Mutating a nanobody against very short patch repair endonuclease

The target was the bacterial very short patch repair endonuclease, a DNA repair enzyme, with the sequence MSRIRSHGNKETEMRLIALFRNAGISGWRRHQALIGKPDFTFRLAHIVVFVDGCFWHACPRCFKPPKTNRTYWRAKIARNIQRDRKVTQALRKAGWRVVRIWSHQLAKPAAVVARLRKAMQS

The starting nanobody had the sequence QVQLVESGGGLVQTGGSLRLSCAASGRDPRISVYGWFRQAPGKEREFVSSIDLDFDETFYANSVKGRFTISRDNAKNTVYLQMNSLKAEDTAVYYCAAGDKNIRYPGYPEAYEYWGQGTQVTVSS

The two are predicted to dock like this:
Amino acid sequence: MSRIRSHGNKETEMRLIALFRNAGISGWRRHQALIGKPDFTFRLAHIVVFVDGCFWHACPRCFKPPKTNRTYWRAKIARNIQRDRKVTQALRKAGWRVVRIWSHQLAKPAAVVARLRKAMQS
Amino acid sequence: QVQLVESGGGLVQTGGSLRLSCAASGRDPRISVYGWFRQAPGKEREFVSSIDLDFDETFYANSVKGRFTISRDNAKNTVYLQMNSLKAEDTAVYYCAAGDKNIRYPGYPEAYEYWGQGTQVTVSS
């Protein structure tokens, strides 16, 4: 079986939901119609959460672009960085706080909770 | 606004060690990721190491794993790069960079908002 799993974000989202429940964190909704389509939204706290798989987001350990297409891959990553900045900037201008978490960071639930609590305290 | 000042560069023989410092001053509450990059003459700036201060999480380029260690001293608001077993290929200007806690591409210079002016490291045989 040579196929790559195409829905790693769904598994990562379920892991974050379990983390929220375990820590008693409530008030979130999934996949609200906001700029950048965040995975979770806390409407009262004005927080949006993106959960990013290390496979797709150029984690230095997890992502190795092919040697033969370095220029192409570098340009693609630069466009993604610019898009991420525009989305984050637009959300912040609309009053939202933005939290981004890599899937491997879910192994440190206390650190995830601390980052969320920091965002809630503004 | 954050200002970054690197220090600790210099001339060292192959196999030697150096410790680079990146002193951060000013405030930007969005900043929690620090990176080290290096640039040799005629080459693109390349990733060396990064640390996410919120998760106390470190990353290393494959070429430096096991030889370099990134660390921080919160009391001094300073990030360090301990460089051991230095090789001629490590010769470069080393830059400290700082980025938003929401940075998704810490291995790429385009992701960082603040940069120091760099410190020269020269490894001779």

Residues are numbered sequentially along each chain, without an antibody numbering scheme. All structures were modeled, and every verdict on binding is a prediction from a computed interface score, not a measurement.

The site combined helices, strands and loops. The nanobody's CDR3 lay along target R74, I77, I81 and R85 and reached the strand carrying target V98 and R100. CDR2 met target H104, Q105, A111, V112 and R115, while CDR1 touched target R92. Each trial mutated the baseline, the best design up to that point.

Trial 1 made E110R/Y112I in CDR3, and predicted affinity decreased. E110 had formed a salt bridge with target R74 and packed on target I81; arginine kept only the backbone hydrogen bond to target R85. Position 112 lost its faint contact, and the pose shifted. A positive charge probably suited this arginine-rich helix poorly, although neither mutation was tested alone.

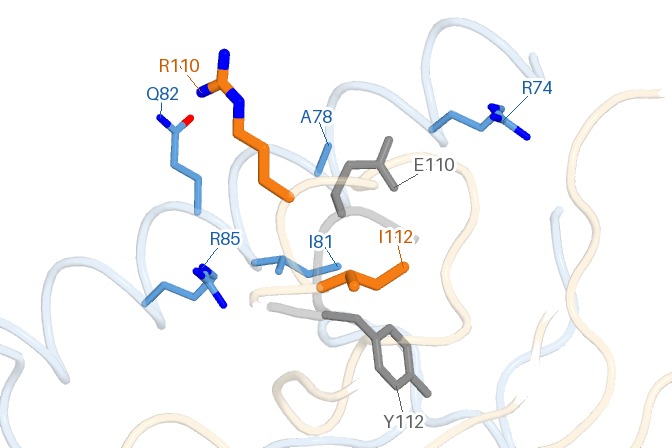
E110R/Y112I near target R74, I81 and R85, with old side chains in gray, new ones in orange and target residues in blue. Throughout, dashed lines are the polar contacts of just the one model drawn; the discussion ignores those that don't recur across predictions.

Trial 2 paired F55E in CDR2 with Y105H in CDR3 and gave a poorer predicted binder. F55 had packed against target Q105, A111, V112 and R115, a patch that glutamate only grazed. Y105 had rested on target A58, I77, N80 and I81. In a shifted pose, histidine retained most of that packing and hydrogen-bonded to the backbone of target H57.

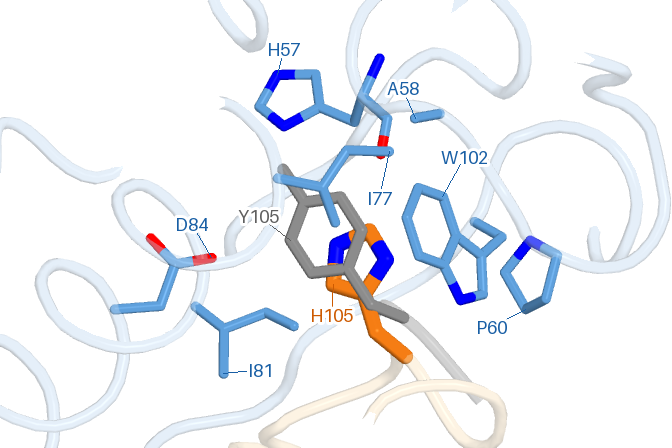
Y105H among target H57, A58, I77 and I81.

In trial 3, F55L/R104E was far inferior by the score. No reliable pose emerged, so the new contacts were unknown. R104 in CDR3 had made salt bridges with target D52 and D84, and a glutamate there would be expected to repel both. The loss of the ring at position 55 may also have contributed.

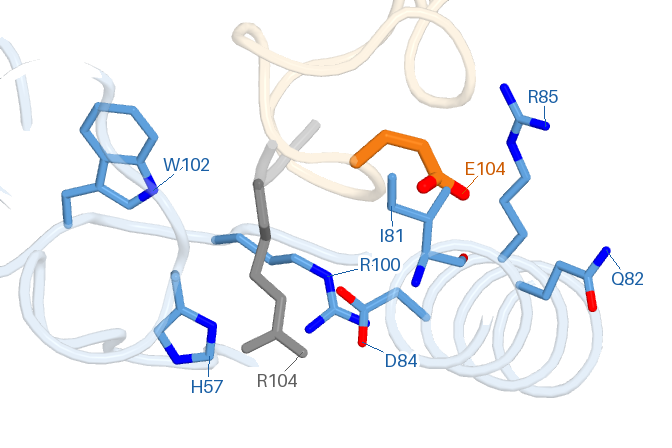
R104E near target D84, R100 and W102, with the variant laid onto the earlier design's pose.

Trial 4 introduced Y105I/Y108F, and predicted affinity decreased sharply. Both tyrosines had touched target I77, with Y108 also lying against target R74. The variant could not be placed with confidence, leaving it unclear whether the missing ring at 105 or the missing hydroxyl at 108 mattered more.

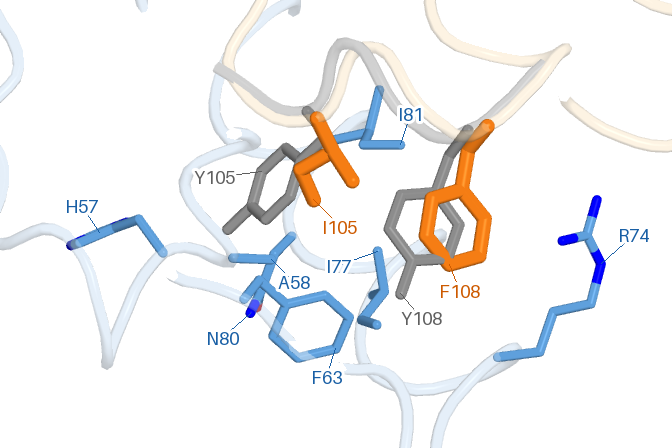
Y105I/Y108F near target A58, R74, I77 and I81.

With Y105F alone, in trial 5, predicted affinity was essentially unchanged. Phenylalanine packed on the same target residues as tyrosine: A58, I77, N80 and I81. This suggested that the ring did the work and the hydroxyl added little. The baseline kept tyrosine.

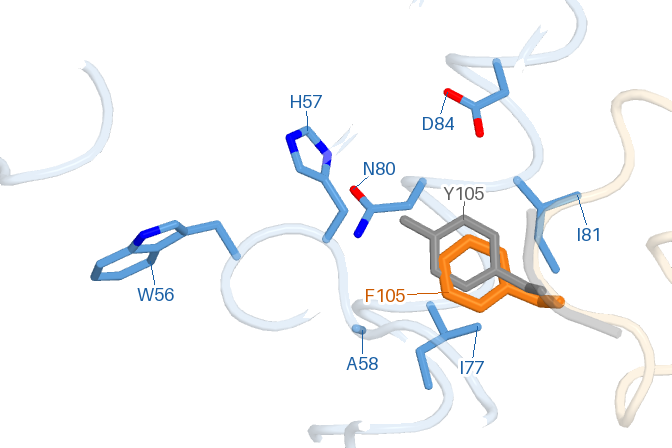
Y105F beside target A58, I77, N80 and I81.

Trial 6 combined D100L/Y105T in CDR3 and produced a much poorer predicted binder. The mutations removed the acid that had paired with target R92 and replaced the ring at 105 with a short, branched side chain. Either could have been costly, and the model offered no dependable pose.

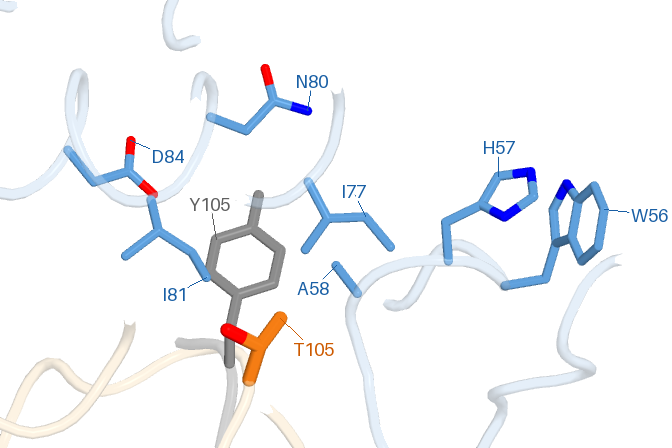
Y105T near target A58, I77, N80 and I81.

In trial 7, the CDR3 pair G107R/E113S was superior by the score and became the baseline. Glycine had made no steady contact, whereas arginine packed on target F63, which the binder's neighboring Y108 now also reached. Serine gave up only a marginal contact with target R85. The added packing was a plausible cause, though the two mutations were not separated.

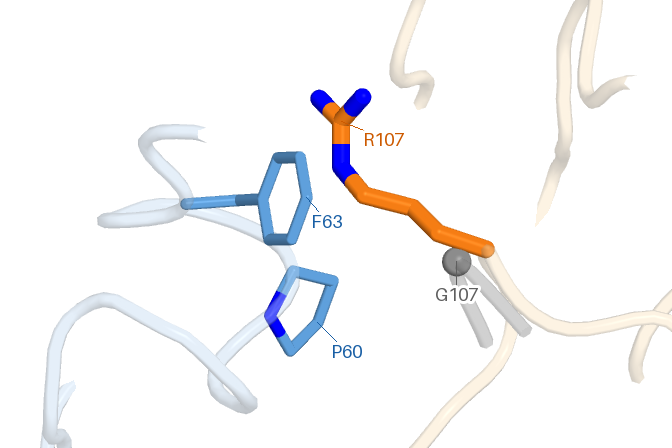
G107R beside target P60 and F63.

Trial 8 tested F55E by itself, and predicted affinity decreased. Glutamate gained a salt bridge with target R115 but lost the ring's packing and a backbone hydrogen bond to target K108. The binder's D52 and D54 also lost salt bridges, with target R115 and K118 respectively. One new charge pair apparently could not replace a broad nonpolar contact.

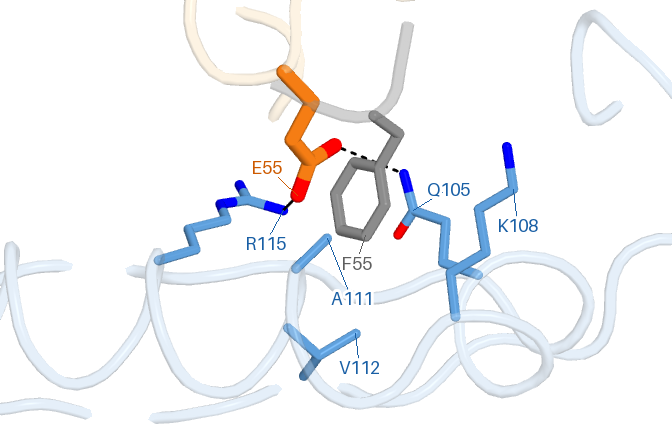
F55E among target Q105, A111, V112 and R115.

R104Y/A111W, in trial 9, was far inferior by the score. Tyrosine hydrogen-bonded to target D52 and still packed on target R100 and W102, but both salt bridges of R104 were gone. Tryptophan, also in CDR3, lay on target T88 in place of alanine's backbone hydrogen bond to target R85, and the pose moved. Lost charge pairing, added bulk or both could have been responsible.

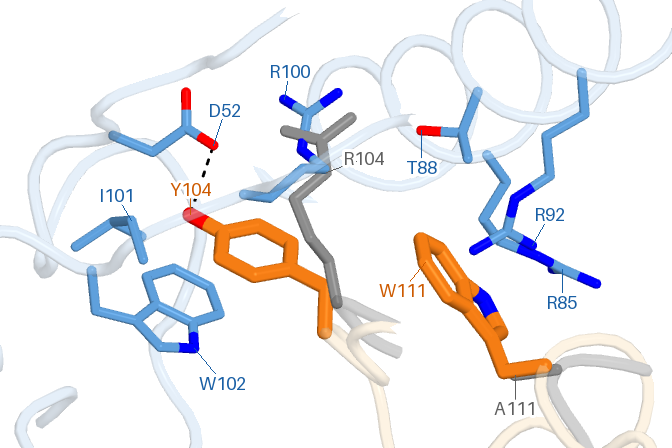
R104Y/A111W near target D52, T88, R100 and W102, with the old binder laid onto the new pose.

Trial 10 made Y105L, a much poorer predicted binder. Leucine still touched target A58 and I81 but lost target I77 and N80, including the hydrogen bond that tyrosine made to N80 in this baseline. The binder's R107 also left target F63. Since phenylalanine had been tolerated, the position seemed to need a flat ring and not merely a hydrophobic group.

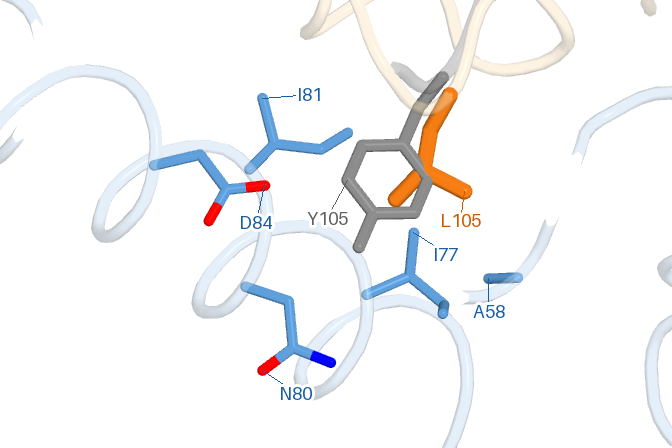
Y105L near target A58, I77, N80 and I81.

For D54E/Y105E, in trial 11, predicted affinity decreased greatly. In CDR2, the longer acid at 54 kept the salt bridge with target R115 but not the one with target K118. At 105, glutamate packed only on target I77 and I81, probably an unfavorable setting for a charge.

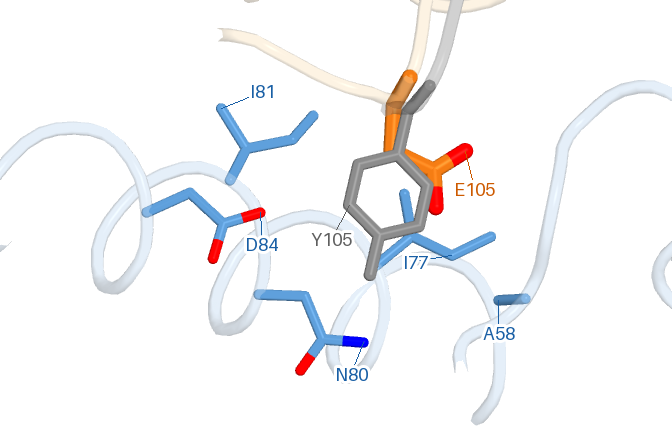
Y105E near target I77, I81 and D84.

Trial 12 made E57T in CDR2 and was inferior by the score. Glutamate had hydrogen-bonded to target H104 and Q105, while threonine only brushed target K108. The shorter side chain presumably could not reach those polar partners.

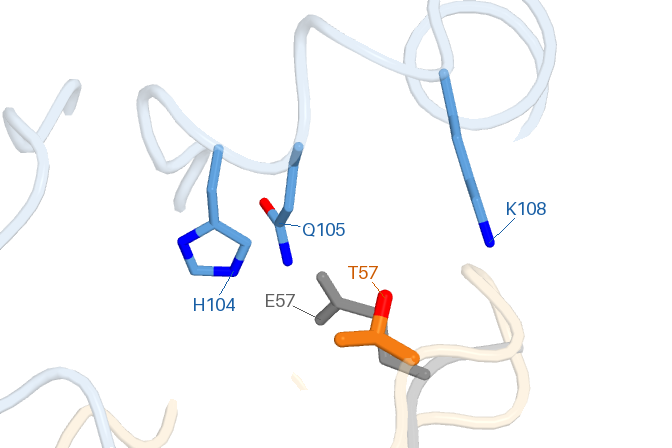
E57T near target H104, Q105 and K108.

In trial 13, Y105G gave a far poorer predicted binder. Glycine left no side chain to cover target A58, I77, N80 and I81, and it may also have loosened the loop. The modeling did not settle on a credible complex.

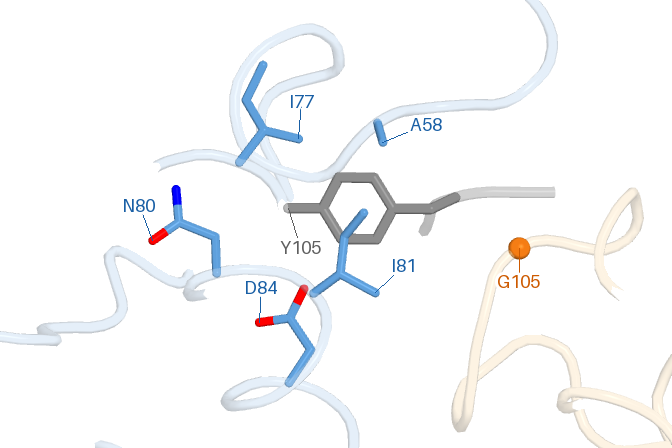
Y105G near target A58, I77, N80 and I81.

Trial 14 tried F55H/Y105W, and predicted affinity decreased steeply. Histidine hydrogen-bonded to target Q105 and R115 but no longer packed on target A111 or V112. Tryptophan kept tyrosine's packing partners and hydrogen-bonded to target D84 instead of N80. The pose shifted, perhaps to accommodate the larger ring, but the contacts did not fully explain so large a loss.

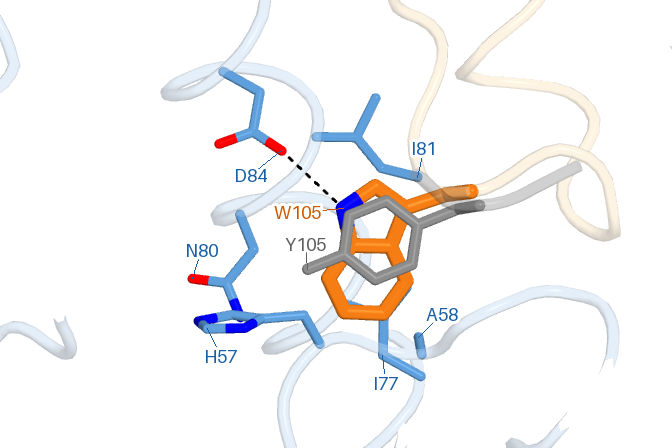
Y105W among target A58, I77, N80, I81 and D84.

D100V/R107G, in trial 15, was inferior by the score. Valine could not keep the salt bridge with target R92, and the return to glycine removed the packing of position 107 on target F63. Neither new residue made a steady contact, so either loss could have counted.

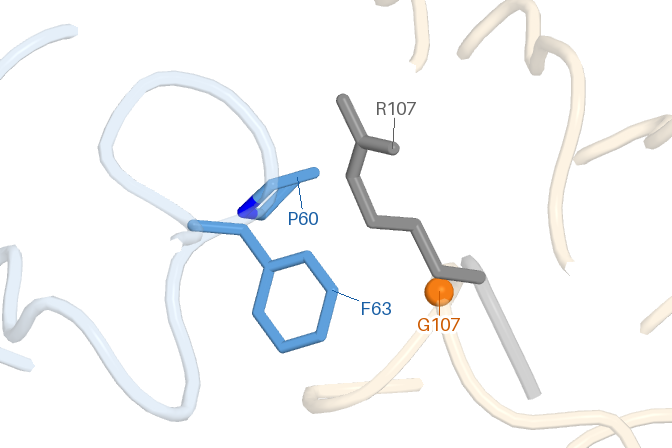
R107G beside target P60 and F63.

Trial 16 joined R30H in CDR1 with D54S in CDR2, yielding a better predicted binder that became the baseline. Histidine preserved the packing on target R92 without holding a full positive charge beside it. Serine gave up salt bridges with target R115 and K118, and the binder's D52 lost its own with R115. Relief of repulsion at 30 may have outweighed these losses, although neither mutation was isolated.

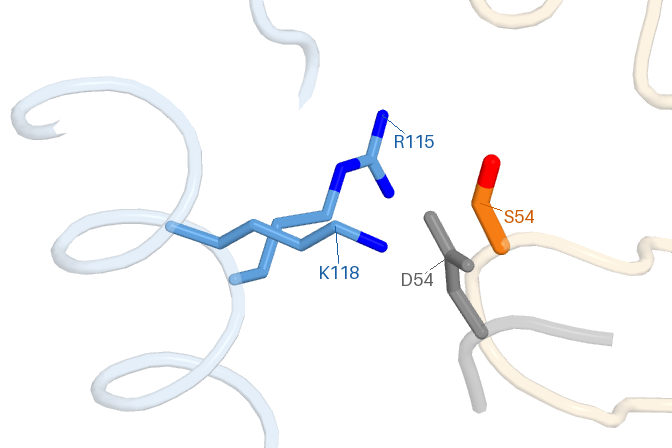
D54S near target R115 and K118.

In trial 17, K101R in CDR3 increased predicted affinity and was kept. Lysine had made only fleeting contact with target R92 and R115. Arginine hydrogen-bonded to target Q105 and the backbone of target R100, and the binder's I103 settled against target I81, D84 and R85. The guanidinium group, with several hydrogen bond donors, probably bridged partners that lysine could not.

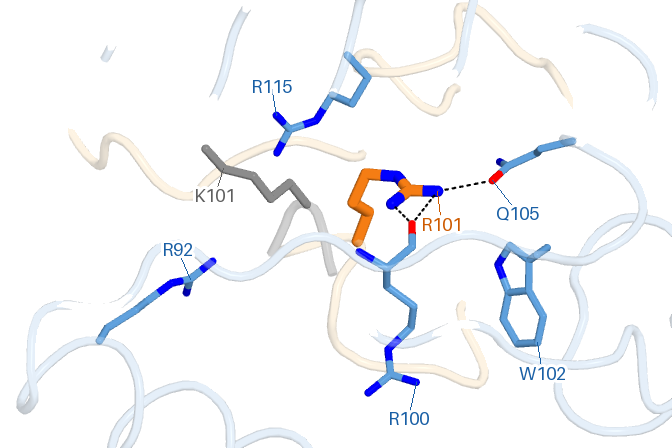
K101R among target R100, W102 and Q105.

The best design carried R30H/D54S/K101R/G107R/E113S. It was a far better predicted binder than the start and had a confidently modeled interface. Its sequence was QVQLVESGGGLVQTGGSLRLSCAASGRDPHISVYGWFRQAPGKEREFVSSIDLSFDETFYANSVKGRFTISRDNAKNTVYLQMNSLKAEDTAVYYCAAGDRNIRYPRYPEAYSYWGQGTQVTVSS

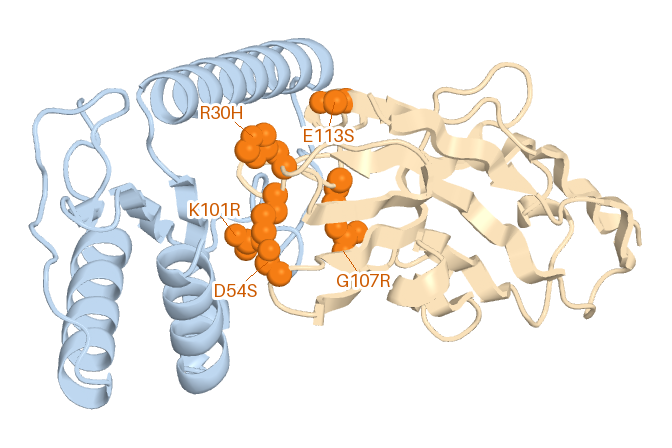
The final complex, with the target in pale blue, the binder in pale orange and side chains that differ from the start as orange spheres.

Against this target, the predictions favored an interface carried by CDR3 and supported by CDR2. Single mutations gave the clearest guidance: tyrosine or phenylalanine at 105 for target A58, I77, N80 and I81; phenylalanine at 55 for the patch around target A111 and V112; glutamate at 57 to reach target H104 and Q105; and arginine at 101 to bond with target Q105 and the R100 backbone. Paired mutations suggested, less firmly, arginine at 104 for target D52 and D84, arginine at 107 against target F63, acids at 100 and 110 for target R92 and R74, and histidine over arginine at 30.

The predictions most strongly disfavored losing the ring at 105. They also argued against an acid at 55, a short side chain at 57 and, more tentatively, charges facing like charges on the target. Salt bridges from CDR2 to target R115 and K118 appeared dispensable.